Side-chain substitutions in a minibinder for a tetratricopeptide repeat protein

The target, from a Strongyloidea tetratricopeptide repeat protein: MENLEQLILDAGAAYSEGRYAEALECYEQAVVTKPDNAILFANYAAILLRLDRVEEALKNANHAITLDPKWAKGYYRRGEALRRLNDLLPAVVSLSEGVAVDPTNKIIVDALIDVSQEFFEEFPLERLENVGLDRNRFTLLTMVGQELATAGYNQGM

The starting binder, 87 residues long: SDKDKDKEKDKALAKLFKDILIAAINKFEEEKATGKPDDKKYKKYFSVIKQIIIFFIQKNMLHELSKDVLNRVLQIFKDVYDYFFLN

Predicted structure:
């Protein structure tokens, strides 16, 4: 064994070959070895998600955020875990926090949009208003256009 | 009061939805700029944009969106119409 670097290499090899339980055992030792390292807990959460141990993944993603709240990947892992639990609004919130920390990370931005779409599919605002899709589109165009006209000078008044 | 709590909830949701709206607008424009937009991506980004605009309309909060955002939303509605109905 068992320096941290070797544990991470062994976990990576196991993970790439689909041996997620072995990768998890490596990370169980890694987080004991360096318990203040947010990266280890976020990766531990990712492996737990592969093993469908979603509540444990959420716990470890939350811990990664506590250790480093300025690192986007913790919020991403929490968002993934919350999505799997079907807690869609909290998932959108967590992913939005990740985007705020790193707005150039395409993986997190794409995840935010995907989960936002899932949220609106379950809770579509247009259905609650009982307005047809085509009427909604025309109404939306008219209302946005009217707001721009009211706002004044941006369109070459 | 319950009205005050509803307004604070709406303001919190508006802040969240504005961030998502800007992200979705950026992704739509990026996809358009490829010159070969993917139908599924266009529909996904537009779906999110549309739902968020409905929220701002229903809450009488469209004025809280910048003129730049409103102009970009109008252009996206036109782009979607041209792409799916005229082609």
């Amino acid at each position: 064994m068992e320096n941290l670097e070797q544990l991470i290499l062994d976990a990576g090899a196991a993970y790439s070959e689909g041996r997620y339980a072995e990768a998890l055992e490596c990370y169980e030792q890694a987080v004991v070895t360096k318990p203040d390292n947010a990266i280890l807990f976020a990766n531990y959460a990712a492996i737990l998600l592969r093993l469908d141990r979603v509540e444990e993944a959420l716990k470890n993603a939350n811990h990664a955020i506590t250790l480093d709240p300025k690192w986007a990947k913790g919020y991403y892992r929490r968002g993934e875990a919350l999505r799997r639990l079907n807690d869609l609004l909290p998932a959108v919130v967590s992913l939005s926090e990740g985007v705020a920390v790193d707005p150039t990370n395409k993986i997190i931005v794409d995840a935010l949009i995907d989960v936002s779409q899932e949220f609106f599919e379950e809770f579509p605002l247009e259905r609650l208003e009982n307005v047809g899709l085509d009427r909604n589109r025309f109404t939306l165009l008219t209302m946005v256009g009217q707001e721009l006209a009211t706002a004044g000078y941006n369109q070459g008044m | 009061s319950d009205k005050d709590k509803d307004k604070e909830k709406d303001k919190a949701l508006a802040k969240l939805f504005k961030d998502i709206l800007i992200a979705a607008i950026n992704k739509f424009e990026e996809e358009k700029a490829t010159g070969k937009p993917d139908d599924k991506k266009y529909k996904k980004y537009f779906s999110v944009i549309k739902q968020i605009i409905i929220f701002f309309i229903q809450k009488n909060m469209l004025h809280e969106l910048s003129k730049d955002v409103l102009n970009r939303v109008l252009q996206i509605f036109k782009d979607v119409y041209d792409y799916f109905f005229l082609n």

The site is mostly helical and hydrophobic. Binder helix 1 lies against target V92, L112 and F119, helix 2 against F120, L125 and L140, and helix 3 against L141, V144 and L148. Target D110 and D114 form salt bridges with binder lysines.

All structures and binding outcomes here are computed, with no measurements behind them. Each step alters the parent, meaning the best design so far, and is compared with it.

Step 1. Binder K27 touches target V109 and I113 and forms a salt bridge with D110. Does K to Y at position 27 push affinity up or down?

Prediction: Down. The variant cannot be placed reliably on the target, and the parent stays. Tyrosine is uncharged, so losing the attraction to D110 is a likely cause.

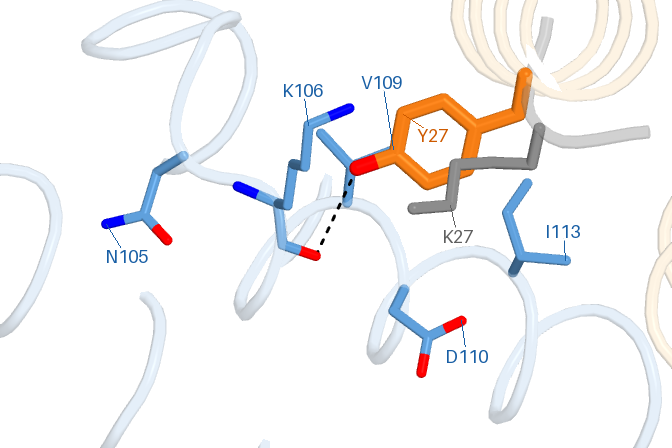
K to Y at position 27, with the old side chain gray, the new one orange, and target residues including V109, D110 and I113 blue. Here and below, any dashes link polar atoms that lie close in one sampled model; the description keeps to bonds found in a majority of the models.

Step 2. Binder Q51 rests against target F120. Does binding rise after Q to F at position 51?

Prediction: Yes, it rises greatly, and this variant becomes the parent. F51 reaches target F120, F123 and L125. Binder L13 and F17 also gain contact with F123, and binder I20 with target S116. An aromatic ring probably fills this hydrophobic patch better than a polar amide.

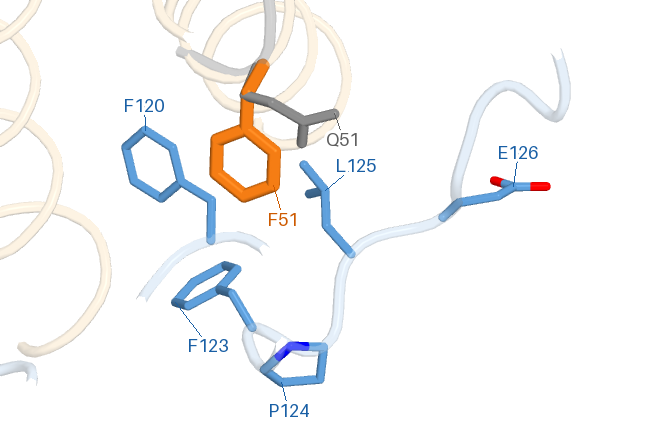
Q to F at position 51, beside target F120, F123 and L125.

Step 3. Binder F51 now sits among target F120, F123 and L125. What is the binding verdict on F to R at position 51?

Prediction: Unfavorable, with much weaker binding. Arginine keeps F120 and L125 and hydrogen-bonds to the F120 backbone, but both it and binder F17 lose F123. The new bond apparently cannot repay the cost of putting a charge where the ring was. F51 stays.

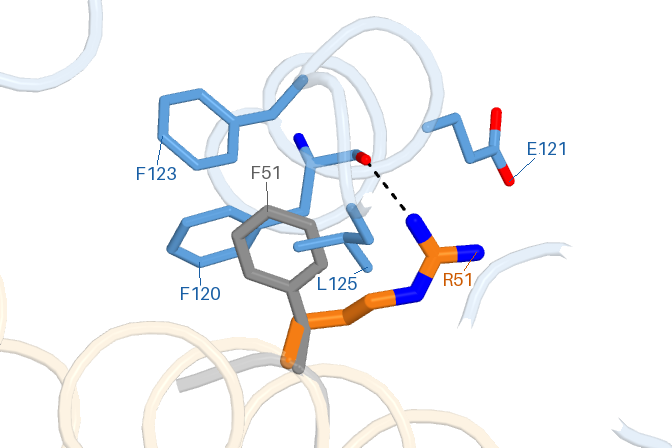
F to R at position 51, with target F120, F123 and L125.

Step 4. Binder F17 contacts target F119, F120 and F123. Does F to L at position 17 make a weaker or stronger partner for the target?

Prediction: Much weaker, it appears, so F17 is kept. No dependable bound arrangement emerges. Leucine is hydrophobic too, which suggests that this aromatic cluster needs the size or flat face of a ring.

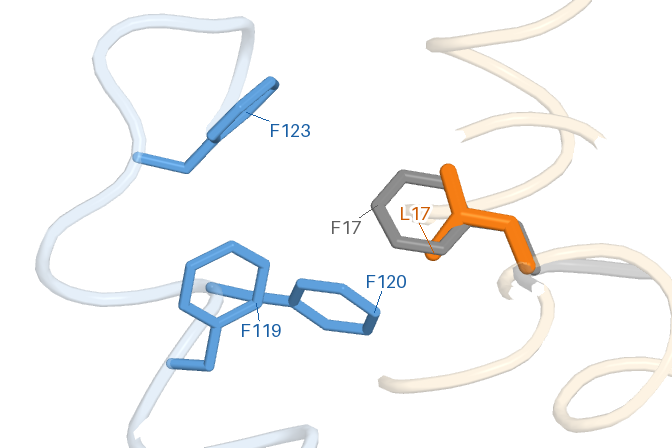
F to L at position 17, near target F119, F120 and F123.

Step 5. Binder Q58 touches target L125 and E126 and hydrogen-bonds to the E126 backbone. After Q to F at position 58, does binding go down?

Prediction: Yes, it goes down sharply, and Q58 stays. The variant's placement is uncertain. Phenylalanine cannot make the backbone hydrogen bond, and its bulk may fit poorly against this target loop.

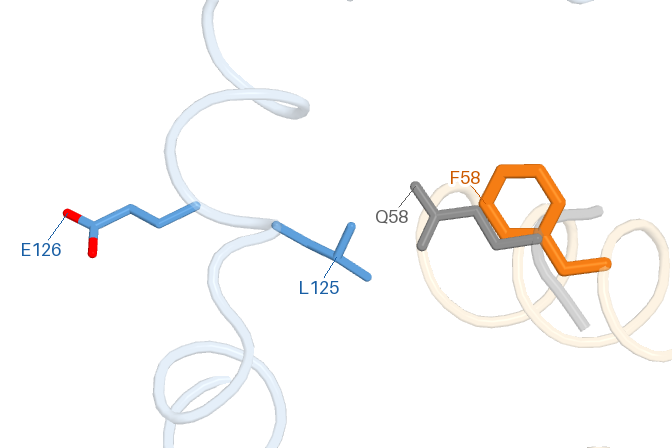
Q to F at position 58, next to target L125 and E126.

Step 6. Binder F55 lies against target F123 and L125. What does F to A at position 55 do to binding?

Prediction: It weakens binding greatly, and the substitution is dropped. The modelled complex is too uncertain to read contacts from, but alanine's methyl group probably leaves much of this hydrophobic surface uncovered.

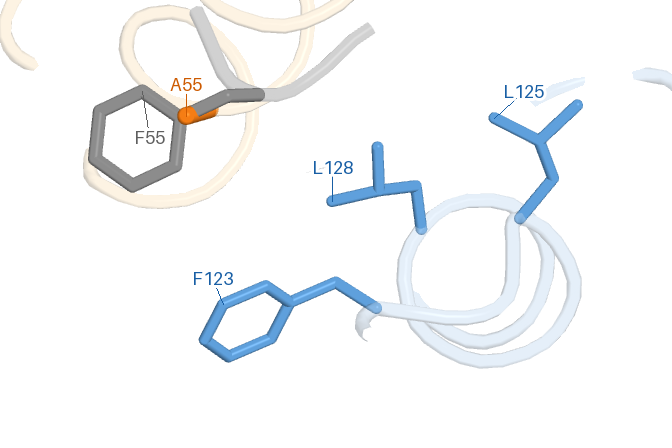
F to A at position 55, with target F123, L125 and L128.

Step 7. The parent's F51 contacts target F120, F123 and L125. Does F to K at position 51 move affinity up or down?

Prediction: Far down, so the parent stands. Lysine keeps F120 and forms a salt bridge with target E126, but gives up F123 and L125. Binder L13 and F55 lose F123 as well. As with arginine, a new polar interaction seems a poor trade for the ring's packing.

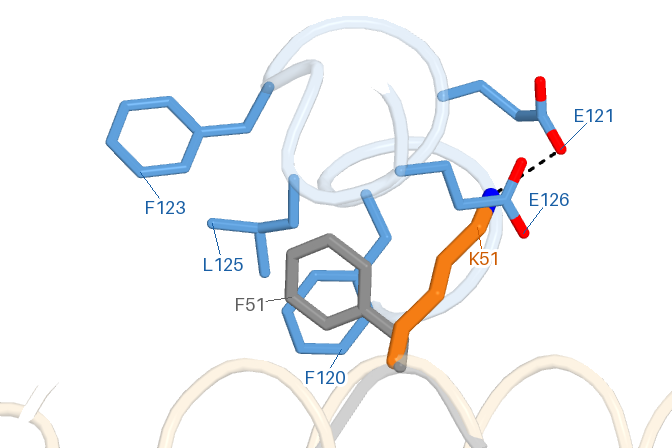
F to K at position 51, beside target F120, F123, L125 and E126.

Step 8. Binder H63, in a loop, only grazes target E147. Does binding rise after H to V at position 63?

Prediction: No, it falls steeply, and H63 is retained. Valine makes no consistent contact with the target. Elsewhere, binder K50 gains target L133, while binder F55 loses F123, K67 loses L148, and Q58 loses its hydrogen bond to E126. Histidine's own light contact does not explain the drop; a change in loop shape might.

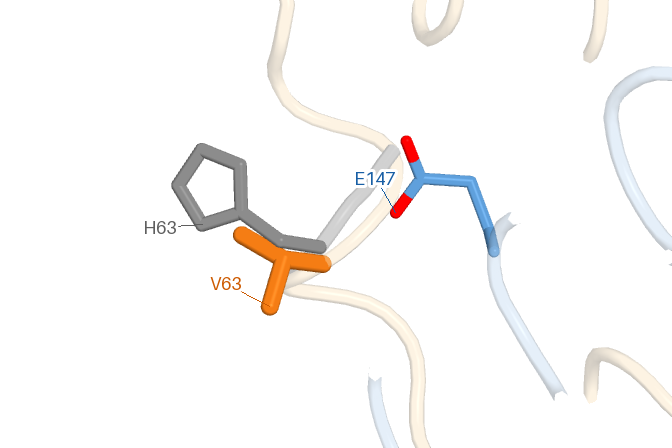
H to V at position 63, near target E147.

Step 9. Binder F17 meets target F119, F120 and F123, while binder L74 meets target L141 and V144. What is the verdict on F to K at position 17 together with L to D at position 74?

Prediction: Unfavorable, with far weaker binding, and neither is kept. The binder has no reliable placement. Both substitutions put charge against hydrophobic surface, which is probably costly, but their shares of the loss cannot be separated.

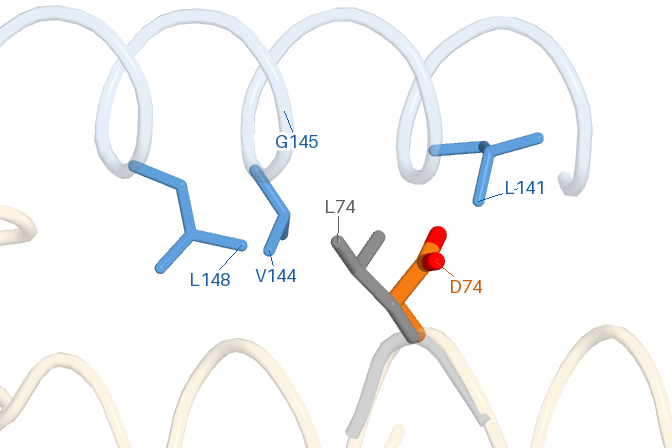
L to D at position 74, overlaid on the parent's pose, with target L141, V144 and L148.

Step 10. Binder Y81, in helix 3, leans on target R137. Does Y to F at position 81 give a weaker or stronger partner?

Prediction: Stronger, it appears, and this is the new parent. F81 has no lasting contact with the target, and binder F17 loses its contact with target F123. The contacts do not explain why removing the hydroxyl helps.

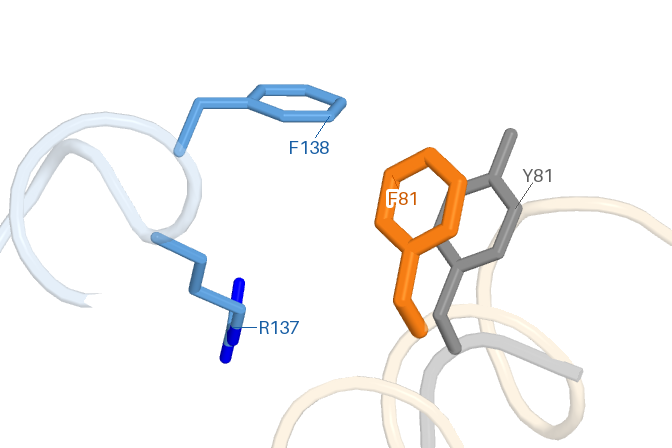
Y to F at position 81, with target R137 and F138.

Step 11. Binder K44 touches target I113 and forms a salt bridge with D114, while binder F81 has no regular partner on the target. After K to Y at position 44 and F to I at position 81, does binding go down?

Prediction: Yes, by a wide margin, and both are discarded. How this variant would sit is unclear. Losing the D114 salt bridge is a plausible cause, though isoleucine at 81 may also contribute.

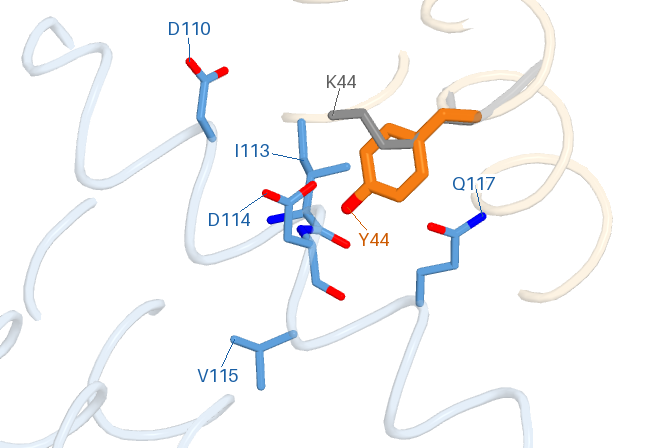
K to Y at position 44, overlaid on the parent's pose, with target I113, D114 and Q117.

Step 12. Binder K27 touches target V109 and I113 and pairs with D110, while binder L74 contacts target L141, V144 and L148. What do K to R at position 27 and L to F at position 74 together do to binding?

Prediction: They strengthen it, and both pass into the new parent. R27 keeps lysine's contacts and adds target K106, despite their like charges. F74 keeps leucine's contacts and adds target G145, while binder V73 gains V144 and binder K78 gains L141. Fuller packing with the salt bridge intact may explain the gain, but neither substitution can be credited alone.

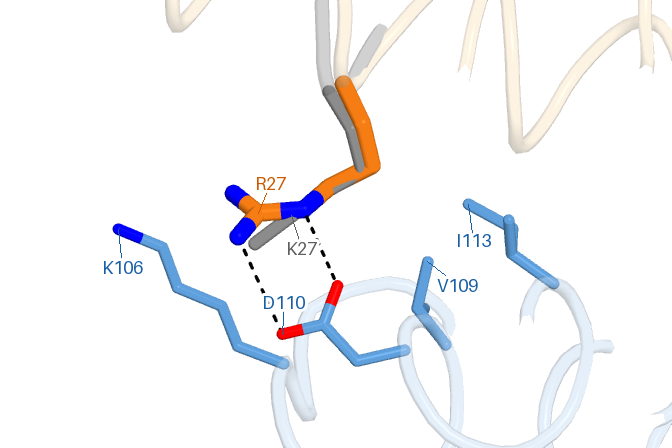
K to R at position 27, beside target K106, V109, D110 and I113.

Step 13. Binder F46, in helix 2, makes no persistent contact with the target. Does F to Y at position 46 push affinity up or down?

Prediction: Neither direction, it seems, so F46 remains. Tyrosine just brushes target R137. Binder F85 loses R137 while binder F77 gains target V144. The position is probably too peripheral for a hydroxyl to matter.

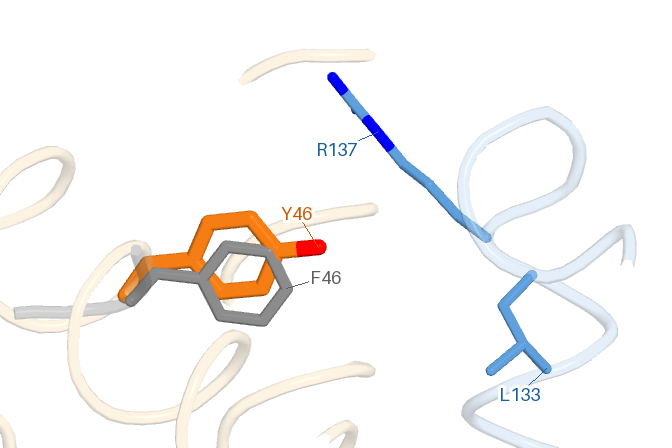
F to Y at position 46, near target L133 and R137.

Step 14. Binder F55 covers target F123 and L125. Does binding rise after F to Y at position 55?

Prediction: No, it stays about flat, and the parent is unchanged. Tyrosine touches the same residues. Set beside the alanine result, this suggests that the ring does the work and a hydroxyl is tolerated.

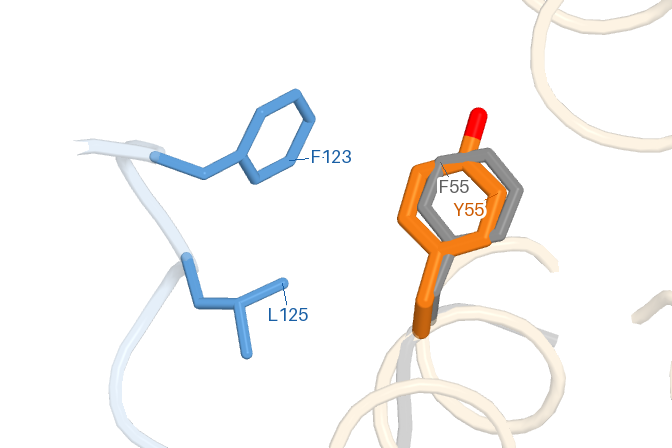
F to Y at position 55, with target F123 and L125.

Step 15. Binder A23, in helix 1, lightly touches target V109, L112 and I113. What is the binding verdict on A to V at position 23?

Prediction: Indifferent, with no real change, so A23 stays. Valine sits more firmly against L112 and I113, but binder I20 loses target V92 and binder R27 loses target K106. The gains and losses may cancel.

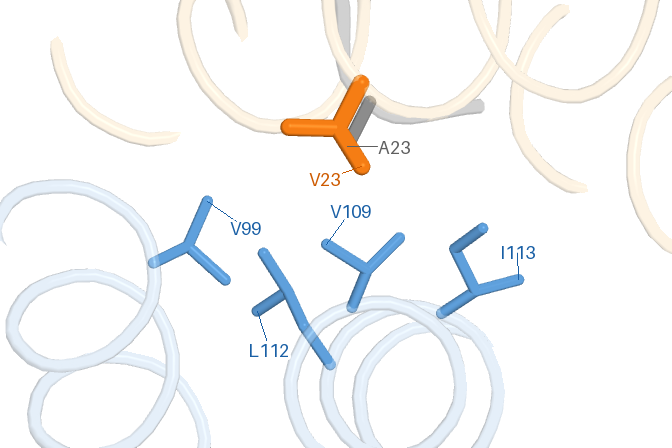
A to V at position 23, beside target V109, L112 and I113.

Step 16. Binder F51 touches target F120, F123 and L125. Does F to L at position 51 make a weaker or stronger partner?

Prediction: Much weaker, it appears, and F51 is kept. Leucine reaches only F120, and binder I54 loses target L128, although binder F46 gains target R137. Leucine is probably too small to span the patch.

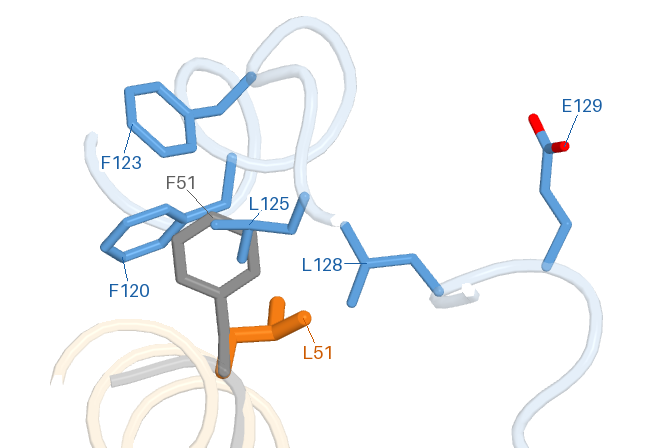
F to L at position 51, with target F120, F123, L125 and L128.

The best design overall comes from step 12 and is predicted to bind far better than the start, with a confidently modelled interface. It carries K to R at position 27, Q to F at position 51, L to F at position 74 and Y to F at position 81.

Its sequence: SDKDKDKEKDKALAKLFKDILIAAINRFEEEKATGKPDDKKYKKYFSVIKFIIIFFIQKNMLHELSKDVLNRVFQIFKDVFDYFFLN

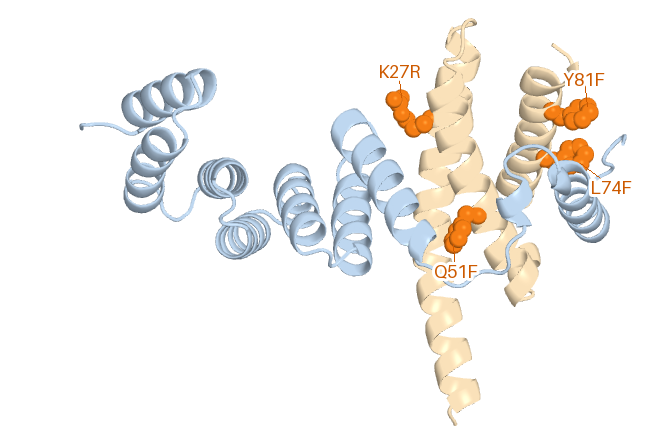
The whole final complex, with the target pale blue, the binder pale orange and the side chains that differ from the start as orange spheres.

Against this target, the predictions favor aromatic rings at binder positions 17, 51 and 55, facing the patch formed by target F119, F120, F123 and L125. Phenylalanine does best among the residues tried at 17 and 51, and tyrosine serves about equally at 55. They also favor positive side chains at 27 and 44, opposite target D110 and D114, and a large hydrophobic one at 74, against target L141, V144 and L148, although the evidence for 44 and 74 comes from paired substitutions. Glutamine at 58 is worth keeping, and histidine at 63 and phenylalanine at 81 are preferred for less clear reasons.

The changes to avoid, on these predictions, are shrinking the central rings, placing charge on the hydrophobic patches even when it gains a polar bond, and giving up an existing salt bridge or backbone hydrogen bond for aromatic bulk.